A lone tryptophan on a strand marks the site studied here on a bacterial protein of the nuclear transport factor 2 family. Around it lie nonpolar side chains from strands and helices, along with two proline-containing loops. The binder is a helical minibinder of 76 residues. All structures and binding outcomes below come from computation, and none has been measured.

Target sequence: MKLEKEDDSFVEKVQWLVDRALISELLFSFARALDTKDVVGYIDNYTQDAILELPDPASKSGAAITIHRNEMEDFLRKGLITGYTATHHISTNHQIVITDDTASSRAYLQAVHVKTNPLDHWDAGGWYDCKHIRTPEGWKFTHVKLTAVWITGEPGSIKPA

Starting binder sequence: SKEEEIKEKVEEAIEAYFNGDWDAFYDLFYELLKLTGEENPEEELEKLKKMDSLDKYRRLYQKFGKYNLLFFIFWL

Predicted complex (target, then binder):
């Protein structure tokens, strides 16, 4: 009498594990696209009407700007050609809640910006709070919001030799 | 237009900042102060030169942030 229920429970557990893994991979892909300057790959992670919220550069929290998907290509192409020798966007501590075909997540992110001298870098850290939807192409972002928590080092003043 | 000229110079100033081209950054900041009617642009430039790197960016944003969303590449 419990075989169908146990089978459904097992299928639900497997589905949850798969979905969690795919959403974590989406968060990793987001971070990796920035380091590899993969503008198309970065944008493909978003739905057509998705938004990115970024905080005021003058503060860790303040008025946010909203960047719509149709604005992302120009923004990223201009922004990802800065003169750093390398960047490392490290994504960790993924908190993921899944409800049917939608999900929310928080990812901790550390962005390391390596200057011309590799002993010299500046960093920013914080959280991305995200909303997701399952699509025929996989899980995607519908909303990404950065909250900056800390900065160390001196931004700017470096280009590769 | 004047507003488009300001937007372009803001973009150039942001690029100069992240490339460490301080001469260009200061020249562009000065030109922007003049284009936007700053009463005492020489005094503002001298104040900027005394700031640390983060404060220089924040000052540029404080004065000209409405002209270009490119300021937000700071978080990339």
């Amino acid at each position: 009498m419990k075989l169908e229920k146990e089978d459904d429970s097992f299928v639900e557990k497997v589905q949850w594990l798969v979905d969690r893994a795919l959403i974590s991979e989406l968060l990793f892909s987001f971070a990796r696209a920035l380091d590899t300057k993969d503008v198309v790959g970065y944008i493909d992670n978003y739905t057509q009407d998705a938004i990115l919220e970024l905080p005021d550069p003058a503060s860790k929290s303040g008025a946010a700007i909203t960047i719509h998907r149709n604005e992302m290509e120009d923004f990223l192409r201009k922004g990802l050609i800065t003169g750093y020798t390398a960047t490392h966007h490290i994504s960790t501590n993924h908190q993921i809640v899944i409800t049917d075909d939608t999900a929310s997540s928080r990812a901790y992110l550390q962005a390391v910006h390596v200057k011309t001298n590799p002993l010299d870098h500046w960093d920013a850290g914080g959280w991305y709070d995200c909303k997701h939807i399952r699509t025929p192409e996989g899980w995607k972002f519908t909303h990404v919001k950065l909250t900056a928590v800390w900065i160390t080092g001196e931004p700017g003043s470096i280009k590769p030799a | 237009s004047k507003e488009e000229e300001i937007k372009e110079k803001v973009e150039e100033a942001i690029e100069a900042y992240f490339n460490g081209d301080w001469d260009a950054f200061y020249d562009l900041f000065y030109e922007l102060l003049k284009l936007t009617g700053e009463e005492n642009p020489e005094e503002e430039l001298e104040k900027l030169k005394k700031m640390d790197s983060l404060d220089k960016y924040r000052r540029l944003y404080q004065k000209f942030g409405k002209y270009n969303l490119l300021f937000f590449i700071f978080w990339l």

At the start, binder helix 5 lies against target Phe75 and the strands near Trp122, helix 4 meets the loops bearing target Pro57 and Pro155, and helix 1 spans from target Lys78 to Ser157. Each design introduces mutations into the template, meaning the best binder so far, and is compared with it. Mutated residues always belong to the binder.

Once Phe18 to Leu and Leu70 to Ser are introduced, the predicted interaction weakens sharply. In the template, Phe18 of helix 1 touches target Thr82, and Leu70 of helix 5 rests against target Lys78. Both mutations reduce nonpolar surface, but the variant cannot be placed reliably, and their effects cannot be separated.

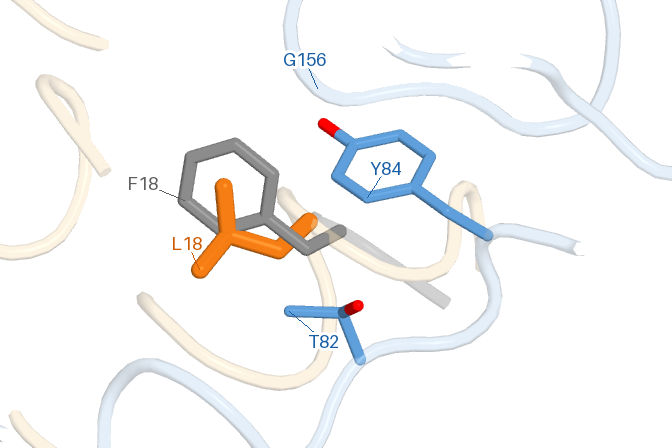
Phe18 to Leu beside target Thr82, Tyr84 and Gly156, with the old side chain in gray, the new in orange and target residues in blue. Dashes in these pictures mark polar contacts in a single prediction; some don't hold up in repeat predictions, and the text doesn't count them.

The model suggests that Asn19 to Gln with Leu54 to Ala hinders recognition of the target. Asn19 hardly reaches the target, whereas the longer Gln19 hydrogen bonds to the backbone of target Ile81. Ala54, in helix 4, still touches target Pro155, though its smaller surface may cost more than the new bond supplies.

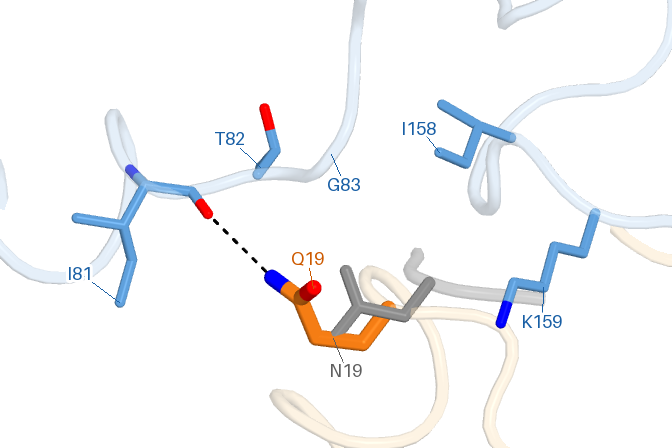
Asn19 to Gln near target Ile81, Thr82, Ile158 and Lys159.

Predicted binding after Ser53 to Arg and Leu76 to Pro is far worse than that of the template, with no dependable pose. Ser53 had hydrogen bonded to the backbone of target Pro155. The terminal Leu76 had nestled among target Phe75, Leu76, Gly79 and Leu80, its backbone bonding to target His89. Proline would restrict that backbone and fill less space, while arginine may crowd the loop.

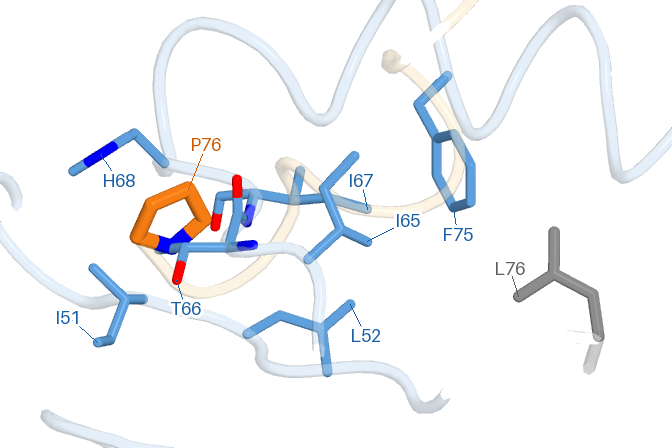
Leu76 to Pro, laid onto the template's pose, with target Ile65, Ile67 and Phe75.

Following Ser53 to Trp and Leu54 to Trp, the modelled complex is less stable. Trp53 covers target Gly153 through Pro155, and Trp54 reaches target Ile151. However, the hydrogen bonds from binder Ser53 and Tyr17 to the target Pro155 backbone disappear, as does the contact of binder Tyr57 with target Pro57. The added bulk seems to disturb its neighbours.

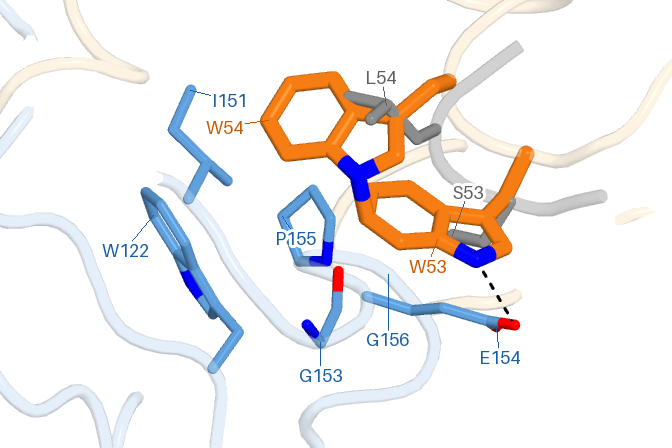
Ser53 to Trp and Leu54 to Trp beside target Ile151, Glu154 and Pro155.

Introduced into the template, Phe18 to Leu, Gln62 to Lys and Phe72 to Ala produce a predicted gain in binding. Leu18 leaves target Thr82 and forms backbone hydrogen bonds with target Ser157 and Ile158, while Lys62 newly reaches target Ala58. Ala72 gives up target Pro55 and Pro57 but retains target Leu54, Ile65 and Phe75. Binder Tyr17 and Ser53 now bond to target Glu154, which suggests that the smaller side chains let the partners settle differently. No mutation can be credited alone, and all three enter the template. Leu18 is evidently tolerable here, casting suspicion on Ser70 in the first design.

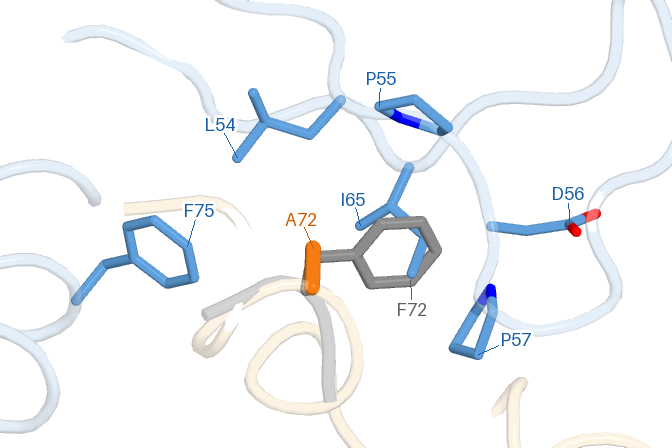
Phe72 to Ala among target Leu54, Pro55, Pro57, Ile65 and Phe75.

Once Glu11 to Lys, Arg58 to Tyr and Trp75 to Phe are introduced, the computed interaction weakens greatly and the pose becomes uncertain. Lys11 puts a like charge where Glu11 formed a salt bridge with target Lys78. Arg58 had bonded to the target Pro57 backbone. Trp75 had filled a pocket including target Trp122, Ala124, Leu146 and Ile151 while bonding to the target Pro55 backbone, and phenylalanine lacks the ring NH for such a bond.

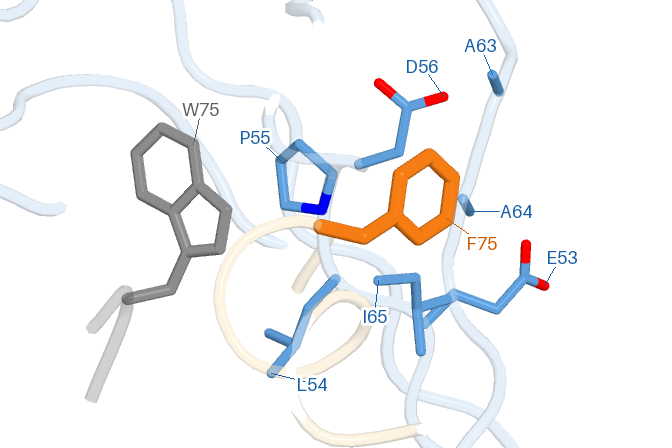
Trp75 to Phe, laid onto the template's pose, near target Leu54, Pro55 and Asp56.

The model suggests that Leu54 to Met, Phe71 to Met and Phe74 to Lys severely hinder recognition, leaving no credible pose. In the template, these positions touch target Pro155 (Leu54), Pro57 (Phe71), and Trp122 and Pro155 (Phe74). Placing a charged lysine between nonpolar rings is a plausible cause, although it is not isolated.

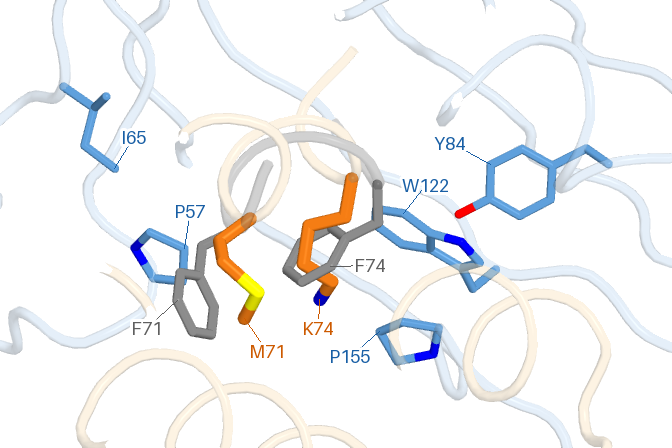
Phe74 to Lys and Phe71 to Met with target Pro57, Trp122 and Pro155.

Expected binding after Leu54 to Lys, Arg58 to Lys and Leu76 to Asn is much poorer than the template's, and the binder's placement is unresolved. Lys54 brings charge beside target Pro155, and Lys58 lacks arginine's guanidinium group for bonding to the target Pro57 backbone. Asn76 offers a polar amide to the nonpolar recess around target Leu80.

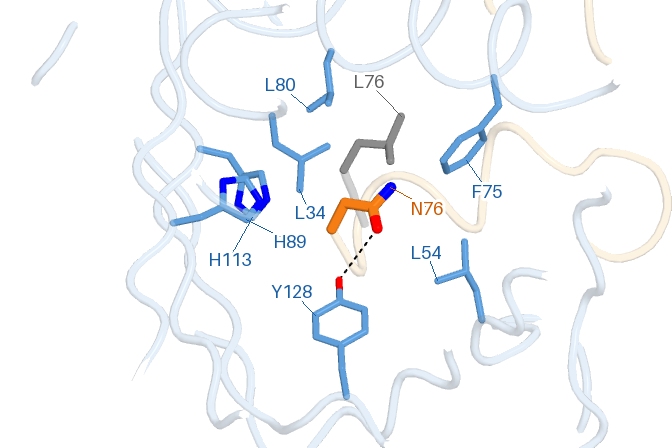
Leu76 to Asn among target Leu34, Phe75, Leu80 and His89.

Following Asn19 to Leu, Tyr57 to Gln and Ile73 to Leu, the modelled complex is far less stable and has no clear geometry. Asn19 had only grazed the target, but Tyr57 lay against target Pro57, and Ile73 against target Lys78 and Gly79. Aromatic rings pair well with proline, so losing Tyr57 may matter, as may the altered branching at position 73.

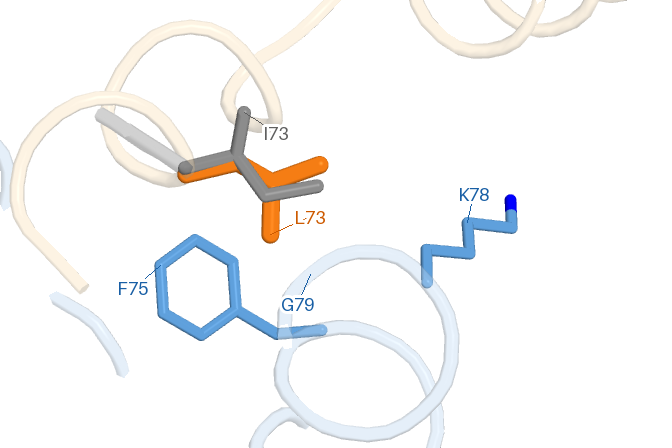
Ile73 to Leu beside target Phe75, Lys78 and Gly79.

Introduced together, Tyr17 to His, Tyr61 to His and Ala72 to Leu produce a large predicted loss in binding, with no trustworthy pose. Tyr17 had bonded to target Glu154 and Gly156, and Tyr61 had covered target Asp56 through Ala58 and Ile65. Histidine is shorter and more polar, and probably replaces neither fully. Leu72 adds bulk, though the starting binder accommodated phenylalanine there.

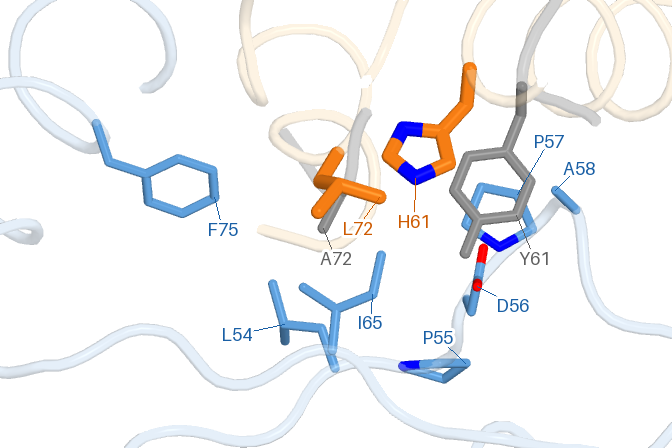
Tyr61 to His and Ala72 to Leu near target Leu54, Pro57, Ile65 and Phe75.

Once Trp22 to His, Tyr61 to Phe and Ile73 to Val are introduced, the predicted interaction weakens. Position 22, in helix 2, remains marginal to the interface. Phe61 loses target Ala58, and Val73 exchanges target Lys78 for Phe75. Binder Tyr17 also loses its bonds to target Glu154 and Gly156, so part of the cost may arise away from the mutations.

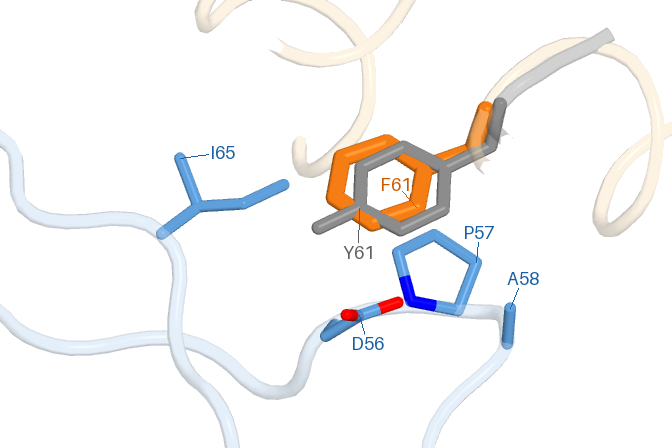
Tyr61 to Phe against target Asp56, Pro57, Ala58 and Ile65.

The model suggests that Tyr61 to Gln with Phe74 to Tyr strongly hinders recognition, and it cannot position the variant with confidence. Gln61 removes the ring that covered the target Pro57 loop. Tyr74 keeps its ring but adds a hydroxyl near target Trp122 and Pro155, where it may lack room or a partner.

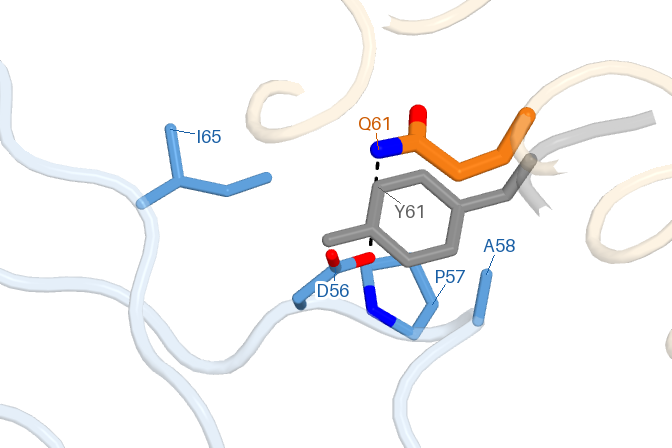
Tyr61 to Gln beside target Asp56, Pro57, Ala58 and Ile65.

Computed binding after Tyr17 to Phe and Leu69 to Ala is far worse than the template's. Phe17 keeps its backbone bond with target Ser157, but without a hydroxyl it loses the bonds to target Glu154 and Gly156. Ala69, in helix 5, scarcely reaches the target, whereas leucine rested on target Glu71 and Phe75. Both losses plausibly contribute.

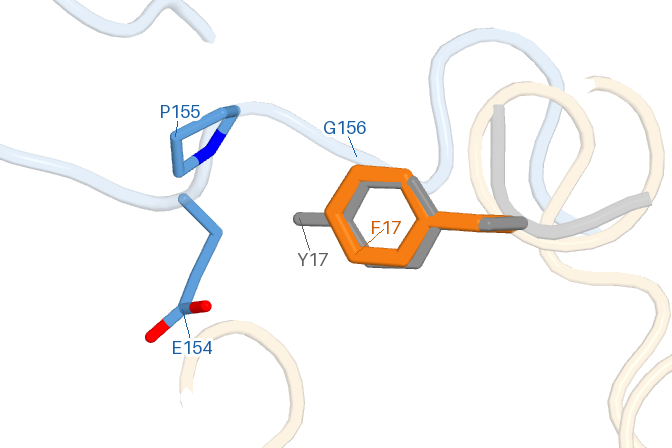
Tyr17 to Phe beside target Glu154, Pro155 and Gly156.

Following Tyr17 to Leu, Ile73 to Val and Trp75 to His, the modelled complex is much less stable, and its arrangement is uncertain. Leu17 cannot make tyrosine's side-chain bonds, and Val73 offers less surface near target Gly79. His75 can still donate a hydrogen bond, but is probably too small and polar for the pocket at target Leu146 and Ile151.

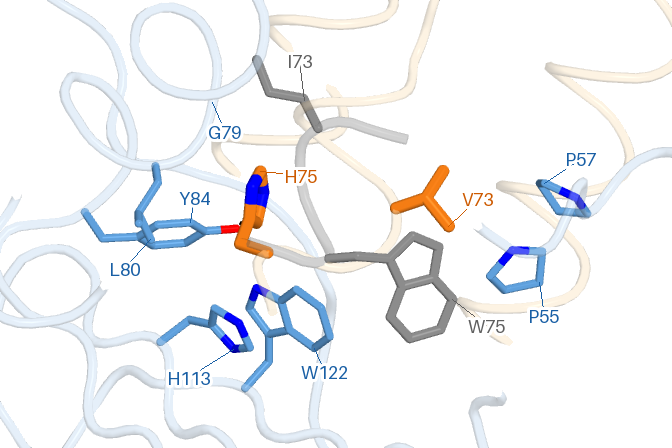
Trp75 to His and Ile73 to Val with target Pro55, Gly79, Leu80 and Trp122.

Introduced into the template, Leu54 to Met, Leu69 to Ile and Ile73 to Val produce a predicted loss in binding. Met54 retains target Pro155 but loses the backbone bond to target Glu154, and Ile69 adds target Ile65 and Ile67. As in the other Val73 design with a defined pose, position 73 trades target Lys78 for Phe75, and binder Tyr17 releases target Glu154 and Gly156. Even conservative mutations can apparently shift distant contacts.

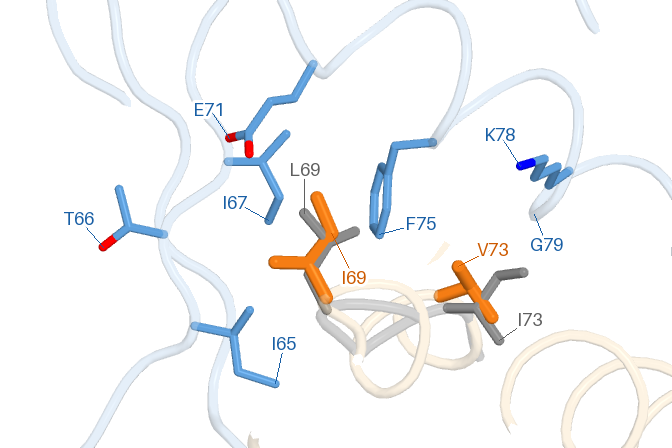
Leu69 to Ile and Ile73 to Val along target Ile65, Ile67, Phe75 and Gly79.

Once Asn19 to Gln and Phe74 to Met are introduced, the predicted interaction strengthens. Gln19 hydrogen bonds to the target Thr82 backbone, which asparagine did not reach. Met74 keeps target Trp122 and Pro155 and adds target Pro57, perhaps because a flexible nonpolar chain fits well between these rings. Both mutations enter the template. Since Gln19 also appeared in an earlier, weaker design, its bond alone does not assure a gain.

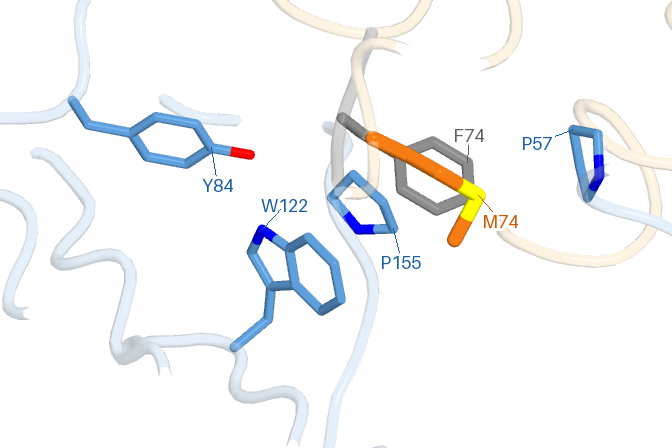
Phe74 to Met among target Pro57, Tyr84, Trp122 and Pro155.

The model suggests that Leu69 to Lys with Phe71 to Gly greatly hinders recognition. Lys69 gains a salt bridge with target Glu71 and a bond to the target Thr66 backbone, but leaves target Phe75. Gly71 nearly abandons target Pro57 and may loosen helix 5. The new polar contacts apparently cannot make up for these losses.

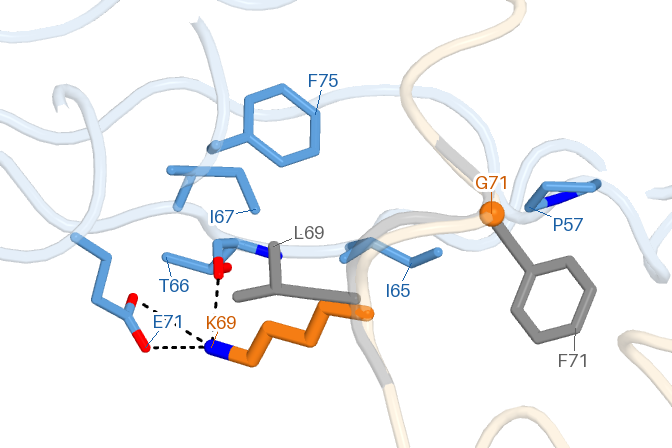
Leu69 to Lys and Phe71 to Gly near target Pro57, Thr66, Glu71 and Phe75.

Predicted binding after Asn68 to Ser and Phe71 to Gly is worse than the template's. Loop position 68 makes no lasting target contact with either residue, so glycine is the likelier cause. Target Pro57 again loses the ring beside it, and binder Leu69 slips from target Ile67 and Phe75. The milder decline suggests that Lys69 added to the preceding loss.

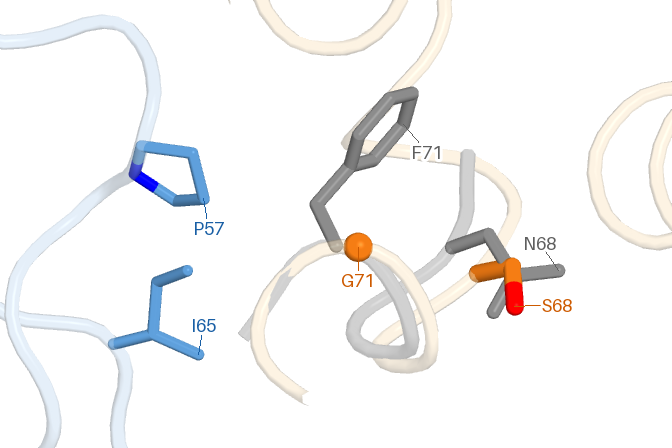
Phe71 to Gly and Asn68 to Ser with target Pro57 and Ile65.

Following Tyr61 to Phe, Ala72 to Met and Trp75 to Val, the modelled complex is far less stable and lacks a reliable pose. Phe61 cannot make the hydroxyl bond that Tyr61 now forms with target Asp56, and Met72 adds bulk near target Ile65. Val75 would leave much of the tryptophan pocket empty and forfeit the side-chain bond to target Pro55.

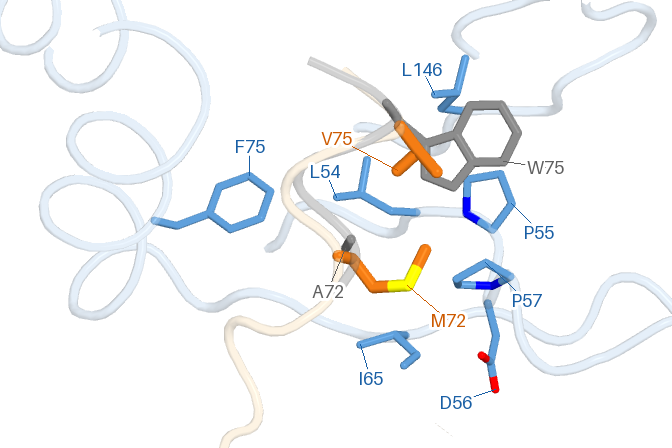
Trp75 to Val and Ala72 to Met near target Leu54, Pro55, Ile65 and Leu146.

The best design overall carries Phe18 to Leu, Asn19 to Gln, Gln62 to Lys, Phe72 to Ala and Phe74 to Met. Its interface is confidently modelled, and it is predicted to bind far better than the starting binder.

Final binder sequence: SKEEEIKEKVEEAIEAYLQGDWDAFYDLFYELLKLTGEENPEEELEKLKKMDSLDKYRRLYKKFGKYNLLFAIMWL

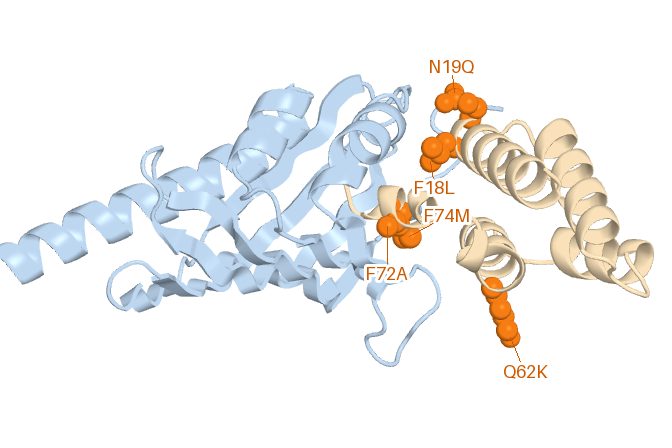
The final complex, with the target in pale blue, the binder in pale orange and the side chains that differ from the start as orange spheres.

Because mutations were always combined, preferences at single positions remain inferences. The predictions favor a nonpolar end to the binder, with Trp75 filling the strand pocket and bonding to target Pro55, Leu76 beside target Leu80, and Leu69 and Ile73 against target Phe75. A small residue suits position 72, and methionine suits position 74 near target Trp122. Around target Pro57, the predictions favor aromatic rings at binder positions 57, 61 and 71, together with Arg58.

At the rim, they favor Tyr17 and Ser53 bonding to target Glu154, Leu18 pairing its backbone with target Ser157 and Ile158, Gln19 reaching target Thr82, and Glu11 facing target Lys78. They disfavor tryptophans at binder positions 53 and 54, glycine at 71, any tested replacement of Tyr17, Tyr61 or Trp75, and polar or charged side chains at 69, 74 and 76, even where these offer new polar bonds.